Swaps in an antibody Fv facing the BRCT domain of a bacterial DNA ligase

Target, the BRCT domain of DNA ligase from Acidiphilium cryptum: AAGGALAGKTIVFTGTLESLTRPEAKARAEALGARVTESVSKKTDFVVVGADAGSKAAKAASLGVTVLSEAEFRSLAGLPPG
Starting antibody Fv, heavy chain (VH) and light chain (VL): VH: QVQLVQSGAEVKKPGSSVKVSCKASGGSFSSHGASWVRQAPGQGLEWMGSIWPRLDLANYAQKFQGRVTITADESTSTAYMELSSLRSEDTAVYYCARIDYVGMQHWGQGTLVTVSS VL: DIQMTQSPSSVSASVGDRVTITCRASQGISSFFNWYQQKPGKAPKLLIYAASRLQSGVPSRFSGSGSGTDFTLTISSLQPEDFATYYCQQFFLLYTFGQGTKVEIK

A model of the two together, with the target as the first chain:
Amino acid sequence: AAGGALAGKTIVFTGTLESLTRPEAKARAEALGARVTESVSKKTDFVVVGADAGSKAAKAASLGVTVLSEAEFRSLAGLPPG
Amino acid sequence: QVQLVQSGAEVKKPGSSVKVSCKASGGSFSSHGASWVRQAPGQGLEWMGSIWPRLDLANYAQKFQGRVTITADESTSTAYMELSSLRSEDTAVYYCARIDYVGMQHWGQGTLVTVSS
Amino acid sequence: DIQMTQSPSSVSASVGDRVTITCRASQGISSFFNWYQQKPGKAPKLLIYAASRLQSGVPSRFSGSGSGTDFTLTISSLQPEDFATYYCQQFFLLYTFGQGTKVEIK
Repeated sequence: AAGGALAGKTIVFTGTLESLTRPEAKARAEALGARVTESVSKKTDFVVVGADAGSKAAKAASLGVTVLSEAEFRSLAGLPPG
Repeated sequence: QVQLVQSGAEVKKPGSSVKVSCKASGGSFSSHGASWVRQAPGQGLEWMGSIWPRLDLANYAQKFQGRVTITADESTSTAYMELSSLRSEDTAVYYCARIDYVGMQHWGQGTLVTVSS
Repeated sequence: DIQMTQSPSSVSASVGDRVTITCRASQGISSFFNWYQQKPGKAPKLLIYAASRLQSGVPSRFSGSGSGTDFTLTISSLQPEDFATYYCQQFFLLYTFGQGTKVEIK
């Protein structure tokens, strides 16, 4: 929705999330107005990093894209601990 | 545990601005949201806005859009709320709260702002 | 904006009574919903999060239920320290509080 906390933001999820599936995380981010994409670019606002994050986490660092832990994303998205 | 300590009470004239501070001790706002909620005398709680400082992400209630600015200084673990163009109906206790997971779990003691001529 | 409407506005009850407070959202909010307690002169306190999960340190006589648009807070046996105003809150899209329900001990 246009009035959600992530309106106008582009988010990428990477790695294995401990207590969320990627579809659940994506659905919530989209409900908050985010665009969820599969590739990290300079247009990406946030990368949410789970366990064993691969090349996407490294690319986020190299591009200076803000990285969130799963816990940070859950707090922002209003998702209770698992 | 984290404690939120707010700046002291203020008396303001209509048309002026107020800036209330909220300092976290025993913790920080890093990786958390900081929210501002006000309560007029005898009235209910009213969310004004929130900021996630590390993400440089702030959201405001529609009612306050254009009059409220919420900021944070991560180096001092302090959040701020500035409300401009004050009027008598802005007389309220202003609370800060830290969002832990899904709720506003830690609250400041509140700051009374009185707007009178 | 999502509106949250509490009922009743106030309730007067005796120690030991079962007290039920309801809250209705203007649209579906799944379980993105909290209850807070506020005593006079104090900041609010989180009681129940995610509609039904009891916050640490909150007595088990408090319980929450509901999903979608209709939510209920129940105090199974009212105690003197439960005199307070109770607020619901949605966090599905930003934040909205209900107008409050004042619980008074008879």

Binder residues carry the prefix H: or L: and are counted straight along each chain; residues without a prefix belong to the target. Every structure and binding outcome here is a computer estimate based on predicted interfaces, and nothing has been measured.

Where does the antibody sit? The heavy chain covers Phe46, the loop from Thr66 to Leu68, and the helix carrying Glu72, Ser75 and Leu76. The light chain covers Arg28, the tail from Gly78 to Pro81, and the start of the chain around Ala1 to Ala5. The surface is largely greasy, with charges at Lys9, Arg28, Glu72 and Arg74. In each trial, swaps are made on the working design, which is replaced only when a variant is predicted to bind better.

1. Problem: Trial 1 makes H:L57I/H:G103E. H:Leu57, in CDR-H2, rests on Leu76; H:Gly103, in CDR-H3, has no steady contact. Does the variant gain or lose affinity compared with the working design?
Solution: It is predicted to lose affinity, so the working design stands. H:Ile57 turns from Leu76 to Phe46, H:Glu103 finds no steady partner, and H:Ser31 no longer rests on Glu72. Perhaps the reshaped side chain fits less well beside Leu76, but the two swaps cannot be separated.

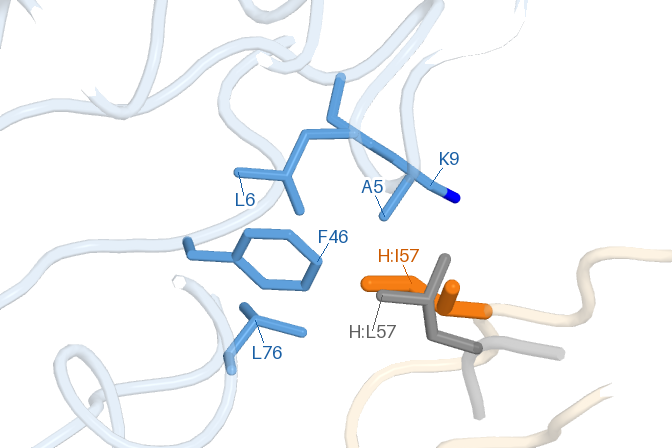
H:L57I with target residues Ala5, Leu6, Lys9, Phe46 and Leu76; the old side chain is gray, the new one orange and the target blue. Dashes in these pictures mark polar contacts in a single prediction; the discussion ignores those that don't recur across predictions.

2. Problem: Trial 2 makes H:L57I/H:Y101E/H:G103E. H:Leu57 rests on Leu76, H:Tyr101 in CDR-H3 lies against Pro81, and H:Gly103 touches nothing steadily. May I trouble you to say whether this is a favourable change for binding?
Solution: No, it is predicted to be strongly unfavourable, and the working design is kept. H:Ile57 meets Lys9 and Phe46, while H:Glu101 stays on Pro81. H:Asp56 gains a backbone hydrogen bond to Lys9, but H:Asn59 loses its bond to the backbone of Ala5. That lost bond may be part of the cost.

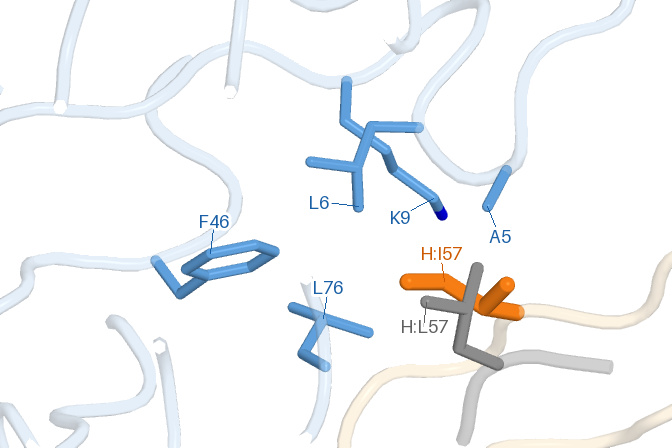
H:L57I, from the triple variant, with target residues Ala5, Leu6, Lys9, Phe46 and Leu76.

3. Problem: Trial 3 makes H:R54H/L:F92Y. H:Arg54, in CDR-H2, forms a salt bridge with Glu72 and a hydrogen bond to the backbone of Val67. L:Phe92, in CDR-L3, bonds to Arg28 through its own backbone. Is the variant a poorer binder than the working design?
Solution: Yes, a poorer one by prediction, and it is set aside. H:His54 only grazes Thr66 and Glu72, while L:Tyr92 keeps the backbone bond. L:Arg53 also loses its bond to Pro81, though L:Leu93 reaches Leu32. Histidine is shorter than arginine and often uncharged, which plausibly explains the missing salt bridge.

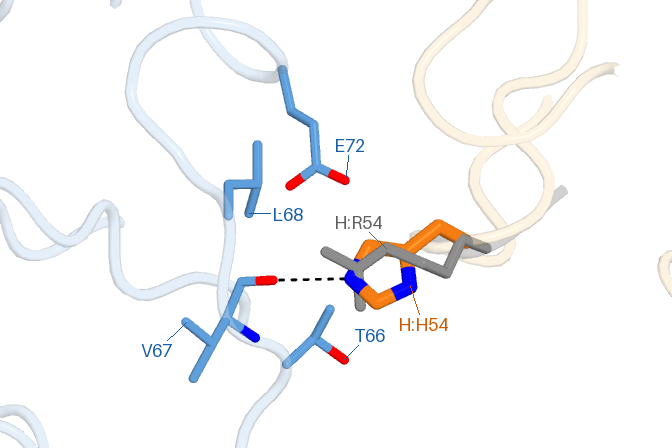
H:R54H with target residues Thr66, Val67, Leu68 and Glu72.

4. Problem: Trial 4 makes H:V102S/L:Y49F. H:Val102, in CDR-H3, lies against Gly78, Leu79 and Pro80; L:Tyr49, a framework residue, just brushes Pro80. Suppose both swaps were present. Would the antibody become a poorer binder?
Solution: No, it is predicted to be about as good as before, and the working design stays unchanged. H:Ser102 merely skims Gly78 and Pro80, but L:Phe49 now rests on Pro80, H:Tyr101 reaches Ser75 and L:Leu93 reaches Leu32. The new contacts may offset the lost ones.

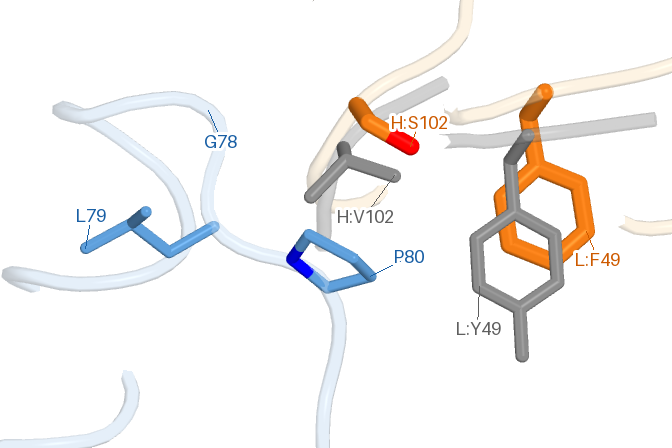
H:V102S and L:Y49F with target residues Gly78, Leu79 and Pro80.

5. Problem: Trial 5 makes H:L57Y/H:Y101I/L:F91L. H:Leu57 rests on Leu76 and H:Tyr101 on Pro81. L:Phe91, in CDR-L3, lies on Gly78 and bonds to Arg28 through its backbone. Is affinity gained or lost?
Solution: A large loss is predicted, and the working design remains. The model cannot place this variant reliably, so there are no new contacts to read. Three side chains change size or shape at once, which may upset the fit, but no single swap can be blamed.

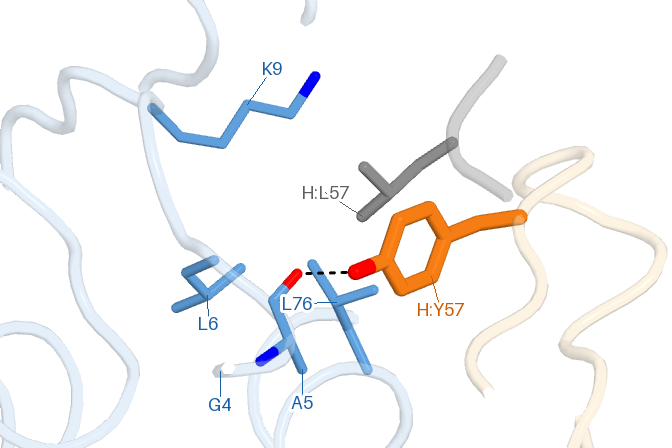
H:L57Y with target residues Gly4, Ala5, Leu6, Lys9 and Leu76.

6. Problem: Trial 6 makes H:N59Q/L:Y49W. H:Asn59, in CDR-H2, packs against Ala5 and its side chain bonds to that residue's backbone; L:Tyr49 brushes Pro80. Could you say whether this pair is favourable?
Solution: No, it is expected to be very unfavourable, and the swaps are dropped. No dependable placement emerges. Glutamine has the same amide as asparagine on a longer side chain, so the bond to Ala5 may not survive, though L:Trp49 could equally be at fault.

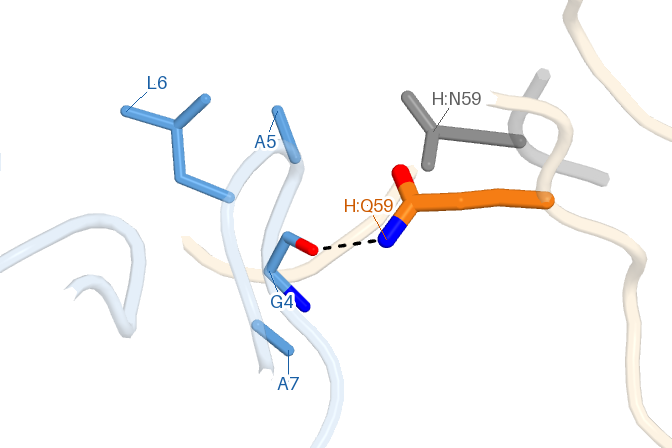
H:N59Q with target residues Gly4, Ala5, Leu6 and Ala7.

7. Problem: Trial 7 makes H:W52V/H:R54N/L:F91S. H:Trp52, in CDR-H2, covers Leu76; H:Arg54 holds Glu72 and the Val67 backbone; L:Phe91 lies on Gly78 and bonds to Arg28 through its backbone. Is this a poorer binder than the working design?
Solution: Yes, a much poorer one by prediction, so nothing is carried forward. The pose is too uncertain to interpret. The swaps remove two aromatic rings and a positive charge, a likely but unproven cause.

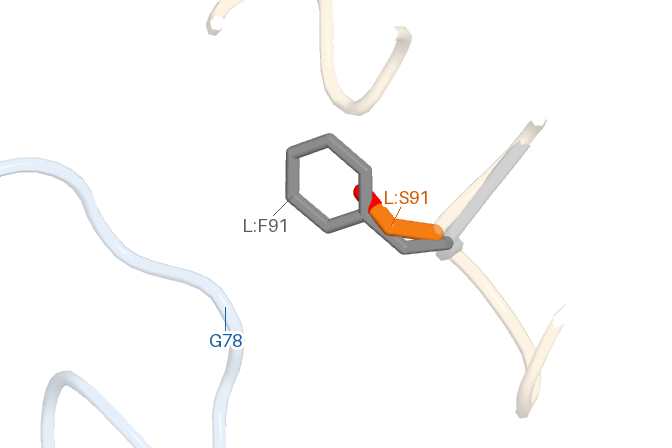
L:F91S, laid onto the earlier design's pose, with target residue Gly78.

8. Problem: Trial 8 makes H:L55N/L:F32G/L:F92I. H:Leu55, in CDR-H2, fills the space by Phe46 and Leu68. L:Phe32, in CDR-L1, covers Arg28, Gly78 and Leu79, and L:Phe92 bonds to Arg28 through its backbone. With these present, would the antibody bind less well?
Solution: Yes, far less well by prediction, and the working design holds. The model settles on no trustworthy arrangement. A polar side chain at H:55 and none at L:32 probably give up greasy contact.

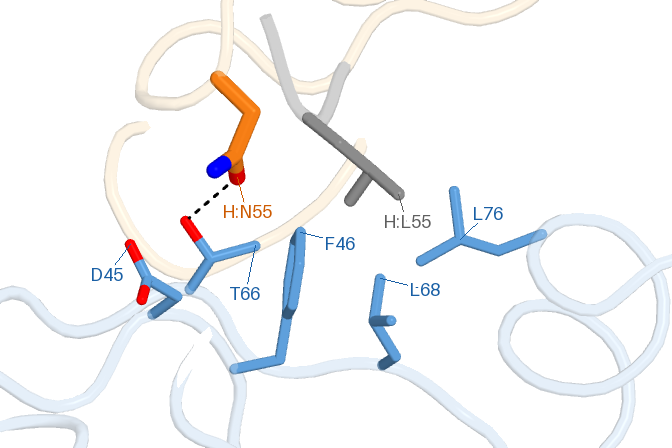
H:L55N with target residues Asp45, Phe46, Thr66, Leu68 and Leu76.

9. Problem: Trial 9 makes H:L55V/H:Y101F/L:F32L. H:Leu55 rests on Phe46 and Leu68, H:Tyr101 on Pro81, and L:Phe32 on Arg28, Gly78 and Leu79. Does the variant gain or lose affinity?
Solution: It is predicted to lose affinity, and the working design is retained. H:Val55 keeps both contacts, and H:Phe101 keeps Pro81 and adds a backbone bond to Ser75. L:Leu32, however, touches only Pro80. H:Leu57 moves from Leu76 to Lys9, and L:Leu93 leaves Ala1. Losing the ring at L:32 may matter most, but the trial does not isolate it.

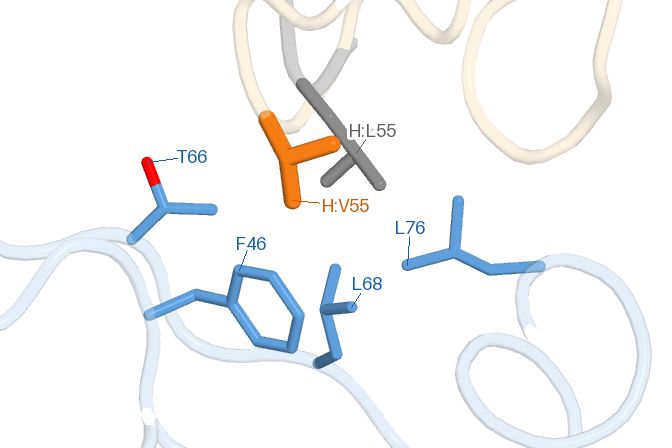
H:L55V with target residues Phe46, Thr66, Leu68 and Leu76.

10. Problem: Trial 10 makes H:S31E/H:R54M/L:R53G. H:Ser31, in CDR-H1, packs against and bonds to Glu72, which H:Arg54 also holds while bonding to Val67's backbone. L:Arg53, in CDR-L2, rests on Pro80 and bonds to the backbone of Pro81. Is this a favourable change?
Solution: No, it is predicted to be highly unfavourable and is discarded. No reliable pose results. A negative charge arrives near Glu72 as a positive one leaves, so repulsion is a reasonable guess.

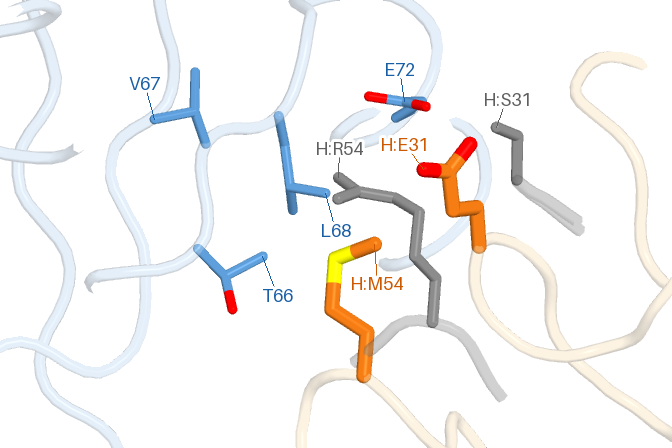
H:R54M and H:S31E with target residues Thr66, Val67, Leu68 and Glu72.

11. Problem: Trial 11 makes L:F32E/L:F91L/L:L93R. L:Phe32 covers Arg28, Gly78 and Leu79; L:Phe91 lies on Gly78 and bonds to Arg28 through its backbone; L:Leu93, in CDR-L3, rests on Ala1. Is the variant a poorer binder?
Solution: Yes, much poorer by prediction, and the working design stays. The contacts cannot be modelled with confidence. Charged side chains now stand where greasy ones packed, which may be costly.

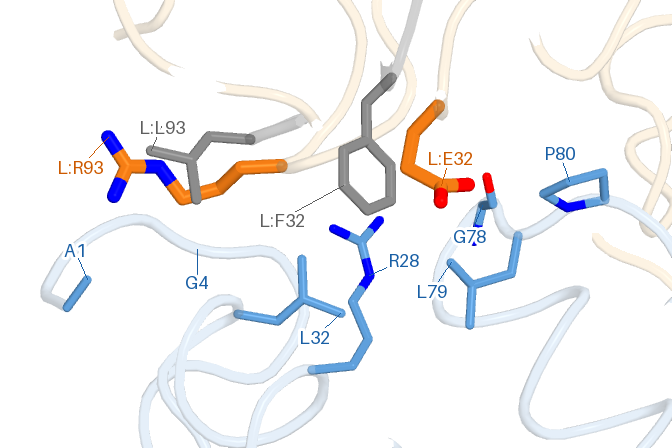
L:F32E and L:L93R with target residues Ala1, Gly4, Arg28, Leu32, Gly78, Leu79 and Pro80.

12. Problem: Trial 12 makes H:S31G/H:Y101E. H:Ser31 bonds to Glu72 and packs against it; H:Tyr101 lies on Pro81. Suppose both were present. Would the antibody become a poorer binder?
Solution: No, a better one by prediction, and both swaps enter the working design. H:Gly31 only skims Glu72 and Ser75, and H:Val102 gives up its packing on Gly78, Leu79 and Pro80. H:Glu101, though, spreads over Ala71, Arg74, Ser75 and Pro81. Its negative charge probably suits Arg74, although the share owed to H:Gly31 is unknown.

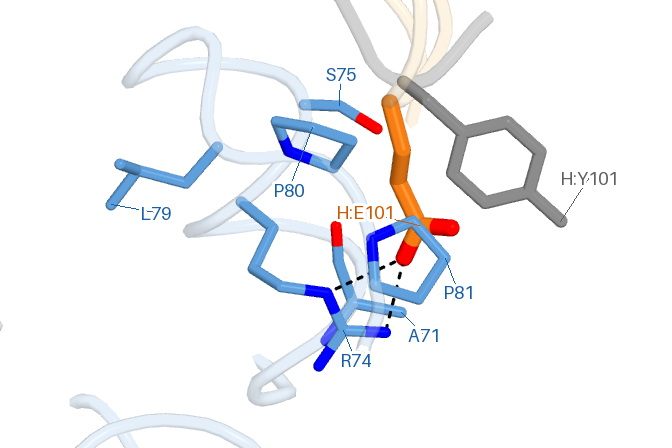
H:Y101E with target residues Ala71, Arg74, Ser75, Leu79, Pro80 and Pro81.

13. Problem: Trial 13 makes H:G31V/H:L55F/H:L57K. H:Gly31 skims Glu72 and Ser75, H:Leu55 rests on Phe46 and Leu68, and H:Leu57 on Leu76. Is affinity gained or lost?
Solution: A large loss is predicted, and the working design is unchanged. No credible placement is found. H:Lys57 may be repelled by nearby Lys9, but the other swaps could also contribute.

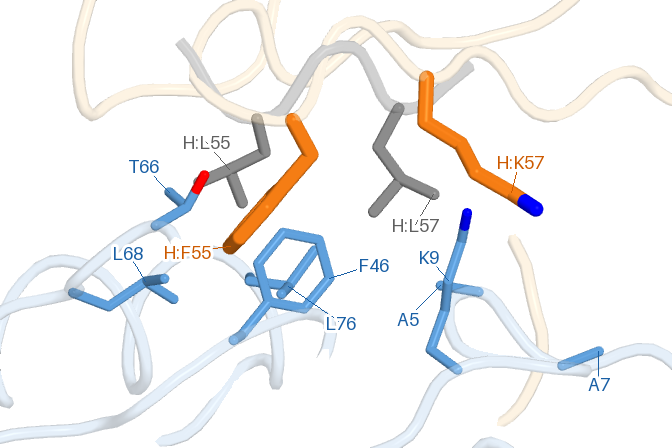
H:L55F and H:L57K, laid onto the earlier design's pose, with target residues Ala5, Ala7, Lys9, Phe46, Thr66, Leu68 and Leu76.

14. Problem: Trial 14 makes H:W52L/L:F32I. H:Trp52 covers Ser75 and Leu76; L:Phe32 covers Arg28, Gly78 and Leu79. Could you say whether this is favourable?
Solution: No, it is predicted to be very unfavourable, and the working design survives. The antibody settles in a different pose, with H:Leu52 on Glu72 and Leu76 and L:Ile32 on Leu20, Glu24 and Arg28. Losing two aromatic rings may loosen the original fit.

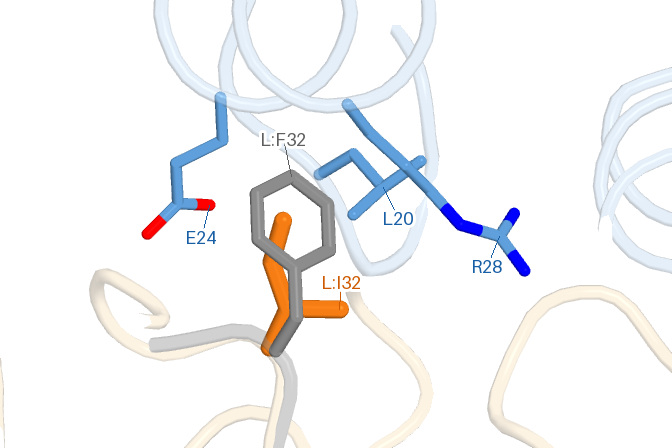
L:F32I, with the old binder laid onto the new pose, beside target residues Leu20, Glu24 and Arg28.

15. Problem: Trial 15 makes H:N59E/L:F32M. H:Asn59 packs on Ala5 and bonds to its backbone; L:Phe32 covers Arg28, Gly78 and Leu79. Is this a poorer binder than the working design?
Solution: Yes, far poorer by prediction, and neither swap is kept. The modelled pose is not dependable. Glutamate loses asparagine's amide and methionine lacks a ring; either could be responsible.

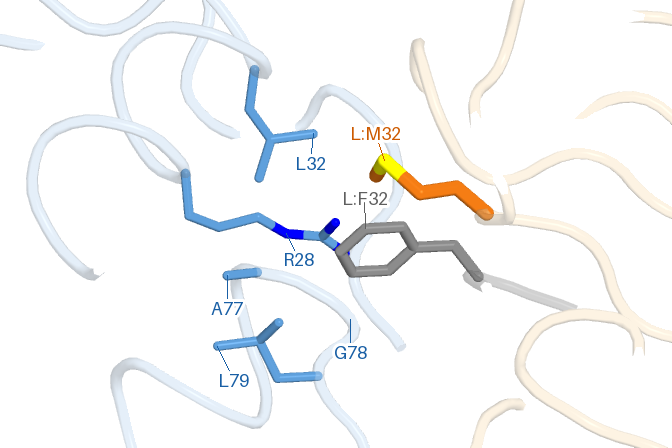
L:F32M with target residues Arg28, Leu32, Ala77, Gly78 and Leu79.

16. Problem: Trial 16 makes H:V102G/L:F91N/L:F92Y. H:Val102 now only brushes Pro80. L:Phe91 lies on Gly78, and both it and L:Phe92 bond to Arg28 through their backbones. With all three present, would binding be poorer?
Solution: No, better by prediction, and all three join the working design. Both backbone bonds to Arg28 persist, and the side chain of L:Asn91 adds one to the backbone of Gly78. H:Gly102 skims Leu79, Pro80 and Pro81, while L:Tyr49 gains Pro81 and L:Ala50 and L:Arg53 rest on Pro80. The polar L:Asn91 is a likely contributor, not a proven one.

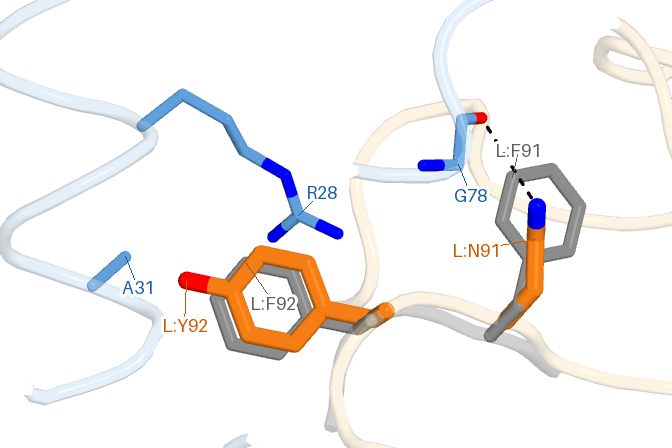
L:F91N and L:F92Y with target residues Arg28, Ala31 and Gly78.

17. Problem: Trial 17 makes H:P53A/H:D56G/H:L57I, all in CDR-H2. H:Pro53 and H:Asp56 have no steady contact, and H:Leu57 now skims Ala5, Leu6, Lys9 and Leu76. Does the variant gain or lose affinity?
Solution: Neither; affinity is predicted to be conserved, and the working design stays. H:Ile57 rests on Phe46 and Leu76, H:Gly56 grazes Lys9, and H:Ala53 remains idle. H:Asn59 loses its bond to Ala5, which the firmer packing of H:Ile57 may offset.

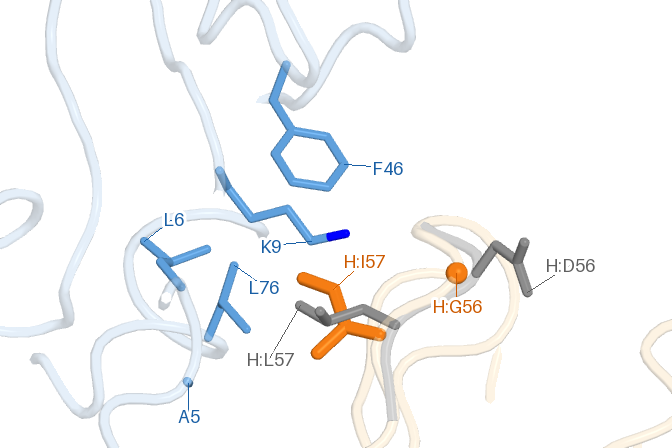
H:L57I and H:D56G with target residues Ala5, Leu6, Lys9, Phe46 and Leu76.

The best design overall is the one from Trial 16, carrying H:S31G/H:Y101E/H:V102G/L:F91N/L:F92Y, and it is predicted to bind far better than the start.

Final antibody Fv, heavy chain then light chain: VH: QVQLVQSGAEVKKPGSSVKVSCKASGGSFSGHGASWVRQAPGQGLEWMGSIWPRLDLANYAQKFQGRVTITADESTSTAYMELSSLRSEDTAVYYCARIDEGGMQHWGQGTLVTVSS VL: DIQMTQSPSSVSASVGDRVTITCRASQGISSFFNWYQQKPGKAPKLLIYAASRLQSGVPSRFSGSGSGTDFTLTISSLQPEDFATYYCQQNYLLYTFGQGTKVEIK

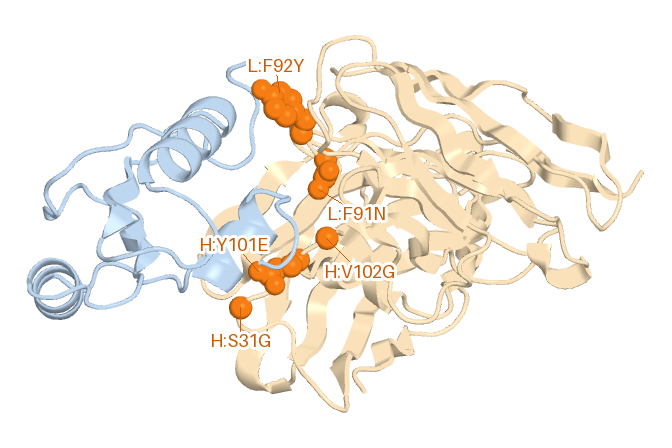
The whole final complex, with the target pale blue, the binder pale orange and the side chains that differ from the start as orange spheres.

What, then, does this target want from a binder? The predictions favor a positive charge at H:54 to hold Glu72, since His, Asn and Met all appear only in weaker variants. They favor Glu at H:101, where it forms a salt bridge with Arg74 in the final model, though the same swap sits in a much weaker variant in Trial 2. Greasy bulk suits H:52 and H:55, over Leu76 and Phe46, and an aromatic ring suits L:32, where five replacements all accompany losses. At L:91, Asn appears in a better variant, Leu and Ser only in worse ones. H:59 seems best left as Asn, although Trial 17 loses its bond at no predicted cost. H:102 tolerates small residues, and L:92 works through its backbone as Phe or Tyr. Best avoided are negative charge near Glu72, positive charge near Lys9, and charges in place of greasy contacts. Because every trial combined swaps, each lesson is a lean, not a proof.